The binder, an antibody Fv, covers a largely helical surface of the flagellar protein FliT from Neobacillus, where acidic and basic side chains lie among hydrophobic patches. Nothing here has been measured: every structure and every effect on binding is a model's prediction.

Target sequence: MIIEEWIQAIFETTKEMNETLIHGNFERFEDLLNNRDVLMRKVDSYKADIPDFTYSQKAKDQLKKAFQIDQKSQALLKKNIDEAKISITRIKKNKQLSNMYQSYIKQTNGIFVDAKK

Starting design: VH: EVHLVESGGGLVQPGRSLRLSCAASGFTFSSYAMHWVRQAPGKGLEWVSDISSDGGDTGYADSVKGRFTVSRDNAKNSLYLQMNSLRGEDTAIYYCAKSRWSSSSTSSRPREVWGQGTTVTVSS VL: DIQMTQSPILLSASVGDRVTITCRASQSDEMIINWYQQRTNGSPRLLIYADVIRPSGVPSRFSGSGSGTDFTLTINSLQPDDEADYYCQQYSDRGPSTFGAGTRLEIK

Backbone model:
Amino acid sequence: MIIEEWIQAIFETTKEMNETLIHGNFERFEDLLNNRDVLMRKVDSYKADIPDFTYSQKAKDQLKKAFQIDQKSQALLKKNIDEAKISITRIKKNKQLSNMYQSYIKQTNGIFVDAKK
Amino acid sequence: EVHLVESGGGLVQPGRSLRLSCAASGFTFSSYAMHWVRQAPGKGLEWVSDISSDGGDTGYADSVKGRFTVSRDNAKNSLYLQMNSLRGEDTAIYYCAKSRWSSSSTSSRPREVWGQGTTVTVSS
Amino acid sequence: DIQMTQSPILLSASVGDRVTITCRASQSDEMIINWYQQRTNGSPRLLIYADVIRPSGVPSRFSGSGSGTDFTLTINSLQPDDEADYYCQQYSDRGPSTFGAGTRLEIK
Repeated sequence: MIIEEWIQAIFETTKEMNETLIHGNFERFEDLLNNRDVLMRKVDSYKADIPDFTYSQKAKDQLKKAFQIDQKSQALLKKNIDEAKISITRIKKNKQLSNMYQSYIKQTNGIFVDAKK
Repeated sequence: EVHLVESGGGLVQPGRSLRLSCAASGFTFSSYAMHWVRQAPGKGLEWVSDISSDGGDTGYADSVKGRFTVSRDNAKNSLYLQMNSLRGEDTAIYYCAKSRWSSSSTSSRPREVWGQGTTVTVSS
Repeated sequence: DIQMTQSPILLSASVGDRVTITCRASQSDEMIINWYQQRTNGSPRLLIYADVIRPSGVPSRFSGSGSGTDFTLTINSLQPDDEADYYCQQYSDRGPSTFGAGTRLEIK
């Protein structure tokens, strides 16, 4: 049944999304997220045309496993976002210190170079 | 690494029989449906047969139904195609292919890995 | 059975071009399209499955799209290694899975 094929593809895509986060491949993650959204919309459209739709037991099991994997992926993504925020803050501080050092060196060079004269 | 290797092709006269083999390695063969697809010289791909992971469910193209029999031996990691009453139009390269997902059912599964093929020529 | 009509049958393009190959179904139905590449003297290779998903190891310049009866494979920034035959494969609940007749892509 075609619905089973879409759910299988959603499950496999969800697994690969997790792997991309573990390996830091965020471009691939975004591609897979977009592709999974397309598949989820196809499943939703299929269900809307069927009164009293229920998933098969296999599909329920796969969706449950996909949900569990997705929870792990969400935690990994949040961790990466938090780490990126820390890194951005450090870069801003380093820039500020570098600017102050350059100003300090210019001031020192002005006074001490003139004293040499 | 997943490998599929076909063998058993050759030159045969119309009305004769051949048995093709596909040796599988690098994956749990017994968990996957397997497929035969053929390609006549200068032509496109044509589905021939499917077999479920346990061998209990098979499918055939109308052009070969009644003449070809697909089977598998999961203990030997091998897929087979028995081709009887061969005709000129059966001349083709025959590929075996592994489905992408582990499942006992469906011909719809993407054919993830393909062998290099074995050539069958049926000529009088 | 659902027939898949591929177009164009022959496509000639240059490195760097964007090319599109289309498969059209003979009937309107819910279906899944897979795409395969076959280089000269090579075996078929899965490029796209479930209409849109690119397997790991397939270059990002390949993408799939489509709905209803019209499905496309797009190759962005064509490379010399893309010279090949391309086949769609359909699945629906109406019958056996079938392949399109193929599209030959030639690089000028």

Binder residues are marked HC (heavy chain) or LC (light chain) and numbered sequentially along each chain; unmarked residues belong to the target. Each step is compared with the parent, the best design so far.

## Step 1: HC 109 and LC 32

We swap HC Arg109→Phe and LC Ile32→Leu, and predicted affinity worsens. In CDR-H3, the arginine forms a salt bridge with Glu5, though it also sits near the like-charged Lys58. Phenylalanine keeps only the packing on Glu5. In CDR-L1, leucine covers Ile2, Glu5 and Trp6 just as isoleucine does. The lost salt bridge is the visible change, but either swap could be responsible.

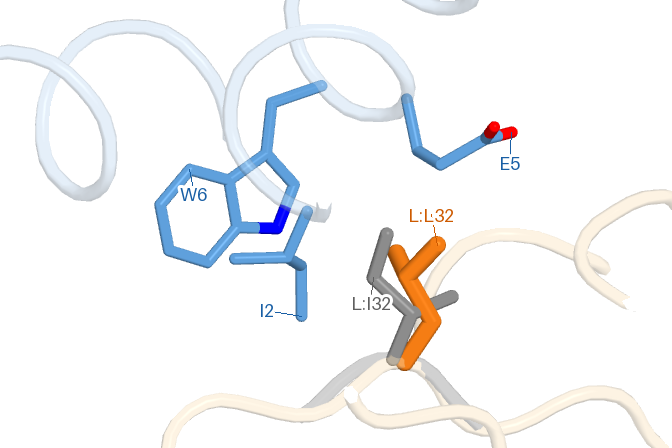
LC Ile32→Leu beside Ile2, Glu5 and Trp6, with the old side chain gray, the new one orange and target residues blue. In every panel, a dashed line is a polar contact in that particular model; some don't hold up in repeat predictions, and the text doesn't count them.

## Step 2: HC 109 and LC 31

HC Arg109→Gly with LC Met31→Phe likely makes a tighter binder, and both swaps are carried forward. Glycine hardly reaches Glu5, while HC Trp101 gains a hydrogen bond to it. LC 31 only grazes Ile2 and Trp6, before and after. So the arginine's salt bridge is dispensable here. Glycine may let CDR-H3 settle in a way phenylalanine cannot, although the two swaps are not separated.

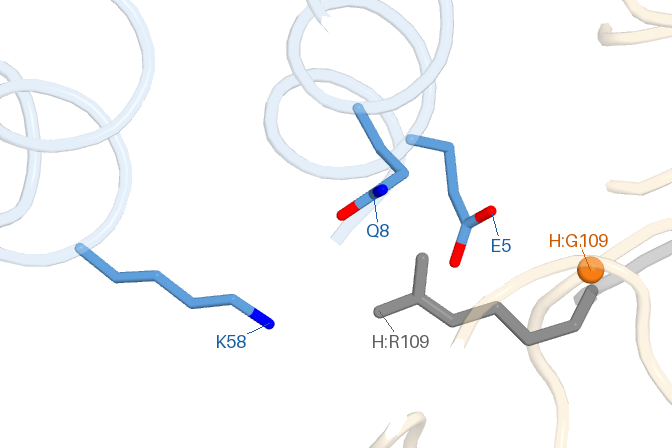
HC Arg109→Gly with Glu5, Gln8 and Lys58.

## Step 3: LC 50, 53 and 55

With LC Ala50→Arg, LC Ile53→His and LC Pro55→Asp, the interface is predicted to be far worse. The model cannot place this variant reliably, so only the parent's contacts can guide us. In its CDR-L2, the alanine brushes Ala9 and Leu39, the isoleucine rests on Asn35 and Leu39, and the proline skims Arg28. Bulky, polar side chains may be unwelcome around the hydrophobic Leu39.

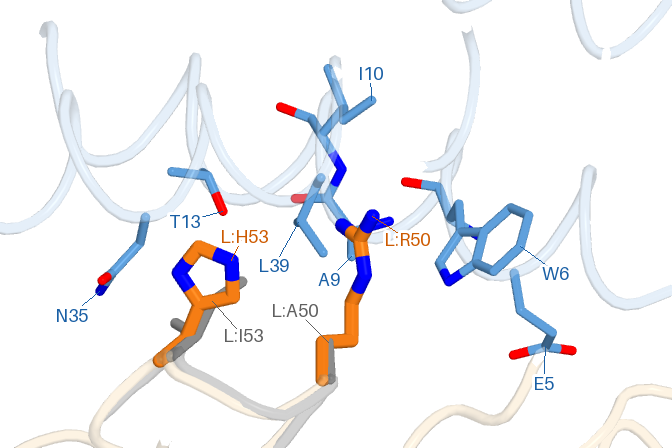
LC Ile53→His and LC Ala50→Arg laid onto the parent's pose, near Ala9, Thr13, Asn35 and Leu39.

## Step 4: HC 108 and LC 53

With HC Ser108→Asn and LC Ile53→Tyr, predicted affinity falls sharply. HC 108 stays at the margin of Glu5. Tyrosine keeps the packing on Asn35 and Leu39, reaches Thr13, and hydrogen-bonds to the backbone of Asn35 and Arg36. These added contacts do not explain the loss; perhaps the ring fits only with strain.

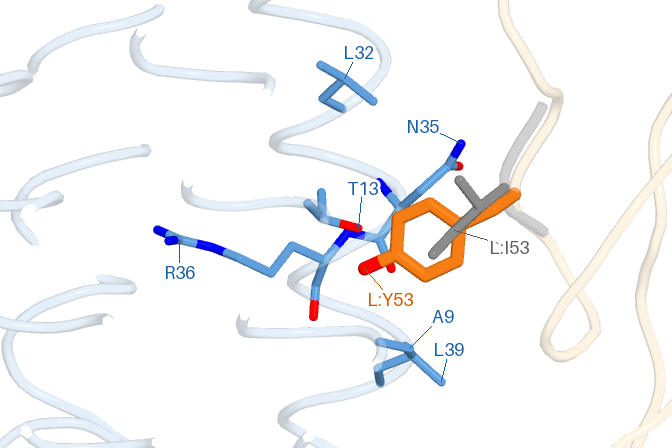
LC Ile53→Tyr among Thr13, Asn35, Arg36 and Leu39.

## Step 5: LC 53 and 91

Under LC Ile53→Val and LC Tyr91→Ser, predicted affinity holds about steady, and the parent stays. Valine trades Asn35 and Leu39 for Thr13, while serine in CDR-L3 gives up most of the tyrosine's packing on Ile2 and Glu5.

Elsewhere, LC Glu30 moves from Ile2 to Tyr46, LC Asp93 leaves Met1, and HC Trp101 loses its bond to Glu5. Meanwhile Lys42 gains packing from LC Asp51 and a backbone hydrogen bond from LC Gly66. Gains and losses apparently cancel.

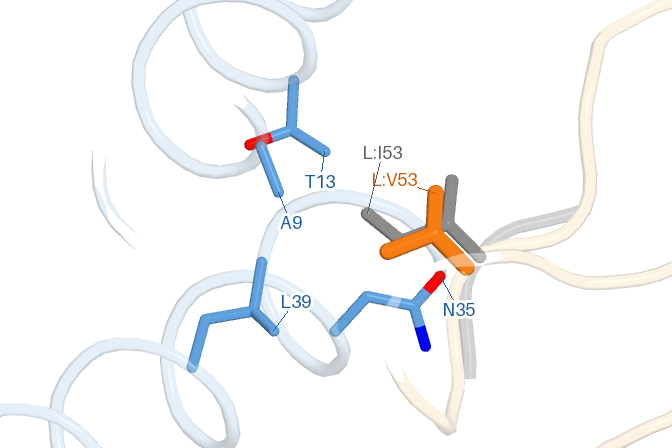
LC Ile53→Val with Ala9, Thr13, Asn35 and Leu39.

## Step 6: LC 31 and 50

Once LC Phe31→Trp and LC Ala50→Gly are introduced, the binder is expected to be much weaker. No dependable pose emerges. Both original residues make only glancing contact, the phenylalanine with Ile2 and Trp6 and the alanine with Ala9 and Leu39, so the contacts offer little explanation. The larger ring or the more flexible backbone might disturb the loops themselves.

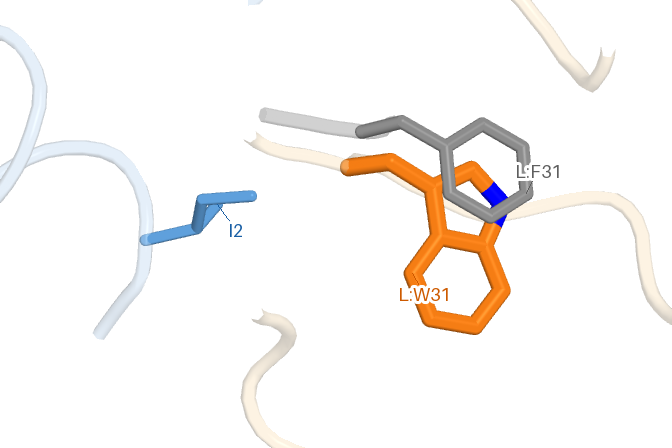
LC Phe31→Trp near Ile2.

## Step 7: LC 32 and 52

We try LC Ile32→Leu with LC Val52→Trp, and predicted affinity worsens greatly. The binder's position becomes uncertain. In the parent, the isoleucine covers Ile2, Glu5 and Trp6, while the valine lies against Asn35 and Val38 and makes a backbone hydrogen bond to Asn35. So close an approach probably leaves no room for tryptophan, though the leucine may contribute.

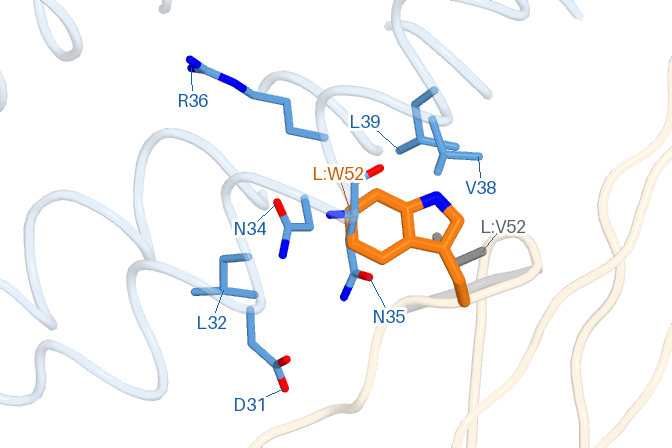
LC Val52→Trp laid onto the parent's pose, beside Asn35, Val38 and Leu39.

## Step 8: HC 101, HC 108 and LC 91

HC Trp101→Glu, HC Ser108→Asn and LC Tyr91→Ile together likely make a tighter binder, and all three are carried forward. The tryptophan's packing on Gln8, Ala9 and Glu12 and its bond to Glu5 give way to a backbone hydrogen bond with Gln8. LC 91 retreats from Ile2 and Glu5, and HC 108 remains peripheral.

Next door, HC Arg100 now forms a salt bridge with Glu5 and both packs against and hydrogen-bonds to Gln8. Removing aromatic bulk plausibly lets it reach this acidic helix face, but no single swap can take the credit.

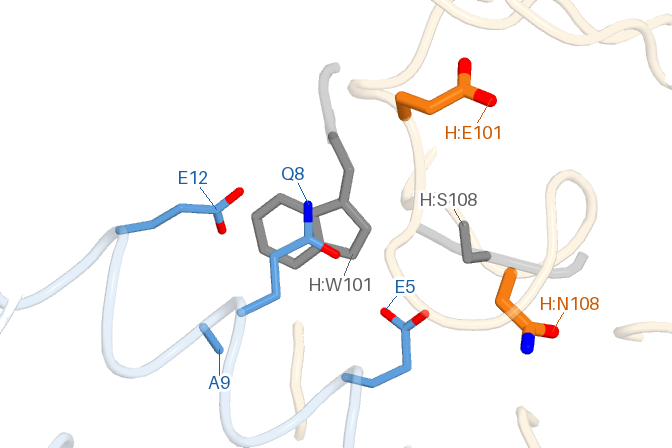
HC Trp101→Glu and HC Ser108→Asn with Glu5, Gln8, Ala9 and Glu12.

## Step 9: HC 102, LC 32 and LC 93

HC Ser102→His, LC Ile32→Leu and LC Asp93→Trp give a far poorer predicted interface, with no trustworthy pose. In the parent, the serine hydrogen-bonds to Glu5 and the isoleucine covers Ile2, Glu5 and Trp6. The aspartate lies on Met1 and Ile2 and bonds to the Ile2 backbone. Carboxylates suit the exposed amides at the start of a helix, a role tryptophan cannot fill.

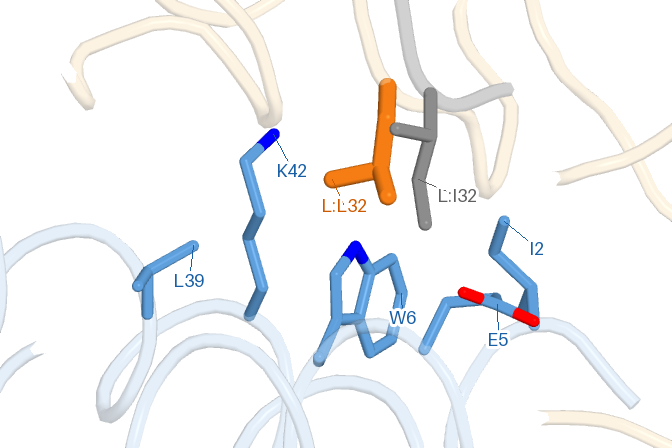
LC Ile32→Leu with Ile2, Glu5, Trp6, Leu39 and Lys42.

## Step 10: HC 100 and 108

With HC Arg100→Leu and HC Asn108→Ser, predicted affinity drops steeply, and the model finds no convincing placement. The parent's arginine forms salt bridges with Glu5 and Glu12 and hydrogen-bonds to Gln8, none of which a leucine side chain can do. Since the asparagine scarcely meets Glu5, losing the arginine is the likelier cause.

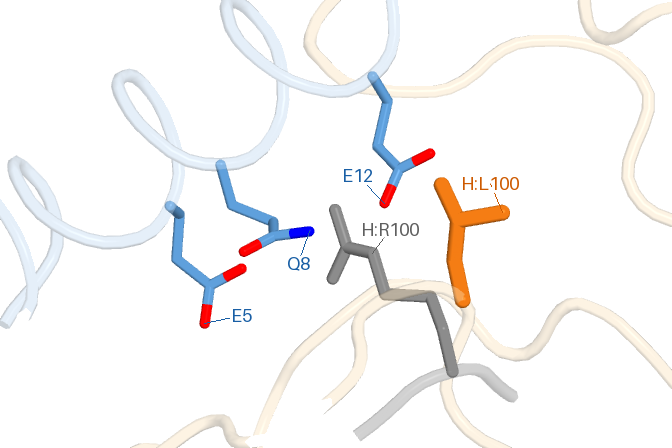
HC Arg100→Leu facing Glu5, Gln8 and Glu12.

## Step 11: HC 102, LC 52 and LC 93

Under HC Ser102→His, LC Val52→Lys and LC Asp93→Ile, predicted affinity goes far down. The pose is unresolved. Histidine may crowd the serine's place at Glu5, lysine brings length and charge to the valine's seat on Asn35, Val38 and Leu39, and isoleucine has no side-chain group to bond the Ile2 backbone. Any of these could matter.

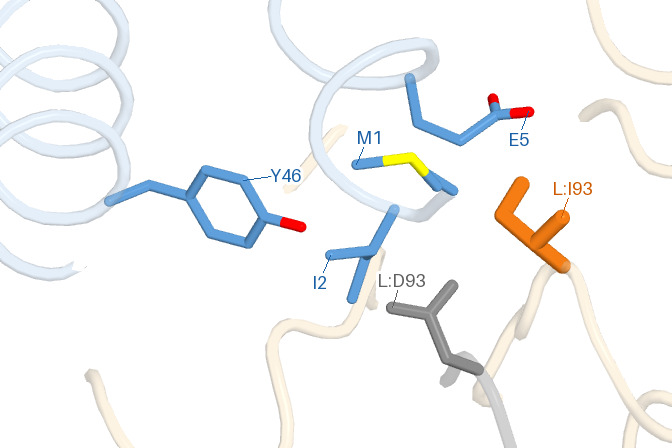
LC Asp93→Ile laid onto the parent's pose, with Met1, Ile2, Glu5 and Tyr46.

## Step 12: HC 100, HC 104 and LC 91

Once HC Arg100→Phe, HC Ser104→Lys and LC Ile91→Thr are in, the binder is predicted to be far weaker, again without a reliable pose. Phenylalanine offers no charge to Glu5 and Glu12. Lysine could in principle pair with Glu5, but may be too long where serine bonds to it through both backbone and side chain. LC 91 has little contact to lose.

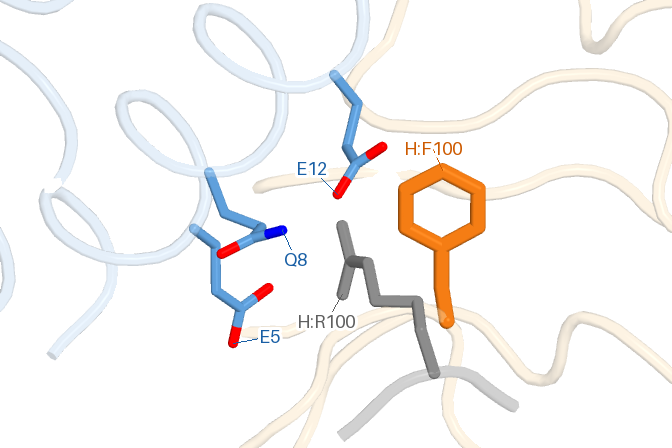
HC Arg100→Phe facing Glu5, Gln8 and Glu12.

## Step 13: HC 100 and 102

We swap HC Arg100→Tyr and HC Ser102→Arg, and predicted affinity worsens severely. The complex cannot be modelled with confidence. Tyrosine cannot replace the salt bridges to Glu5 and Glu12, and an arginine in place of the serine that bonds Glu5 does not compensate. Where the charge sits seems to matter.

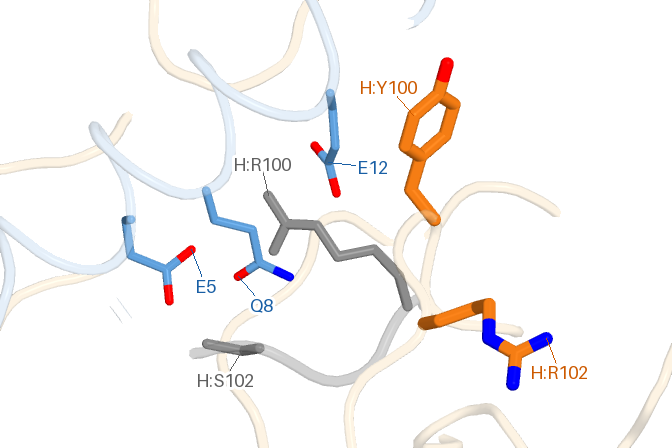
HC Arg100→Tyr and HC Ser102→Arg laid onto the parent's pose, with Glu5, Gln8 and Glu12.

## Step 14: HC 102, LC 56 and LC 93

HC Ser102→Trp, LC Ser56→Asp and LC Asp93→Val likely make a much looser binder. The pose changes. HC 102 leaves Glu5 to pack on Arg36, Met40, Ala66, Phe67, Asp70 and Phe112, and LC 93 leaves Met1 and Ile2 for Lys65. LC 56, once just within reach of Glu16 and Arg28, makes no lasting contact. The tryptophan's new packing apparently cannot repay the lost polar anchors.

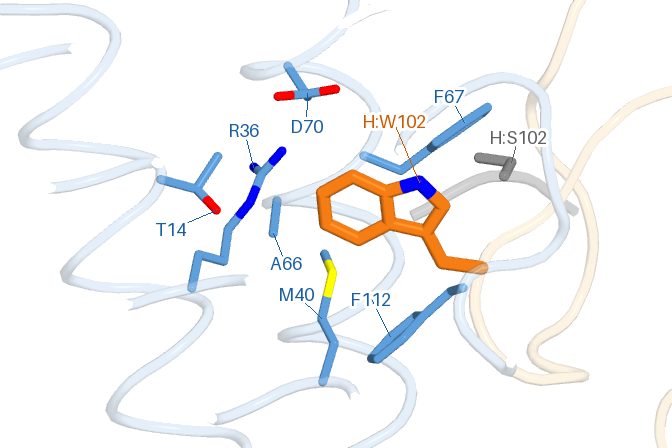
HC Ser102→Trp with the parent laid onto the new pose, near Arg36, Met40, Phe67 and Phe112.

## What this surface wants

The best design is that of step 8, carrying HC Trp101→Glu, HC Ser108→Asn, HC Arg109→Gly, LC Met31→Phe and LC Tyr91→Ile. Its interface is modelled with confidence, and it is predicted to bind far better than the start.

Final design: VH: EVHLVESGGGLVQPGRSLRLSCAASGFTFSSYAMHWVRQAPGKGLEWVSDISSDGGDTGYADSVKGRFTVSRDNAKNSLYLQMNSLRGEDTAIYYCAKSRESSSSTSNGPREVWGQGTTVTVSS VL: DIQMTQSPILLSASVGDRVTITCRASQSDEFIINWYQQRTNGSPRLLIYADVIRPSGVPSRFSGSGSGTDFTLTINSLQPDDEADYYCQQISDRGPSTFGAGTRLEIK

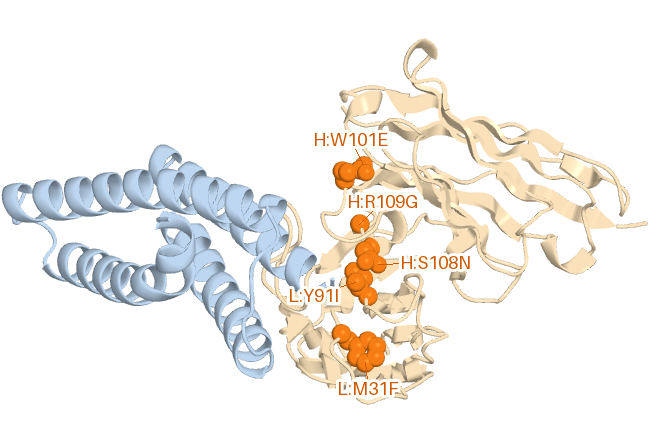
The whole final complex, with the target pale blue, the binder pale orange and the changed side chains as orange spheres.

Along Glu5, Gln8 and Glu12, the predictions favor a positive charge at HC 100 and small hydrogen-bonding neighbours. HC Ser102 and HC Ser104 bond to Glu5, and HC Ser103 to Gln8 and Gln62. The framework residue LC Tyr49 adds a bond to Glu12.

On the light chain, they favor compact, branched hydrophobic residues: LC Ile32 on Ile2 and Trp6, and LC Val52 and LC Ile53 around Asn35 and Leu39, with valine apparently tolerated at LC 53. Charged residues complete the interface, with LC Asp93 at the Ile2 backbone, LC Asp51 paired with Lys42 and LC Arg54 with Asp31.

The predictions argue against removing the charge at HC 100 or LC 93, enlarging HC 102, HC 104, LC 52 or LC 53, changing LC Ala50, and putting leucine at LC 32. Every swap came with others, so these warnings are inferences about each position.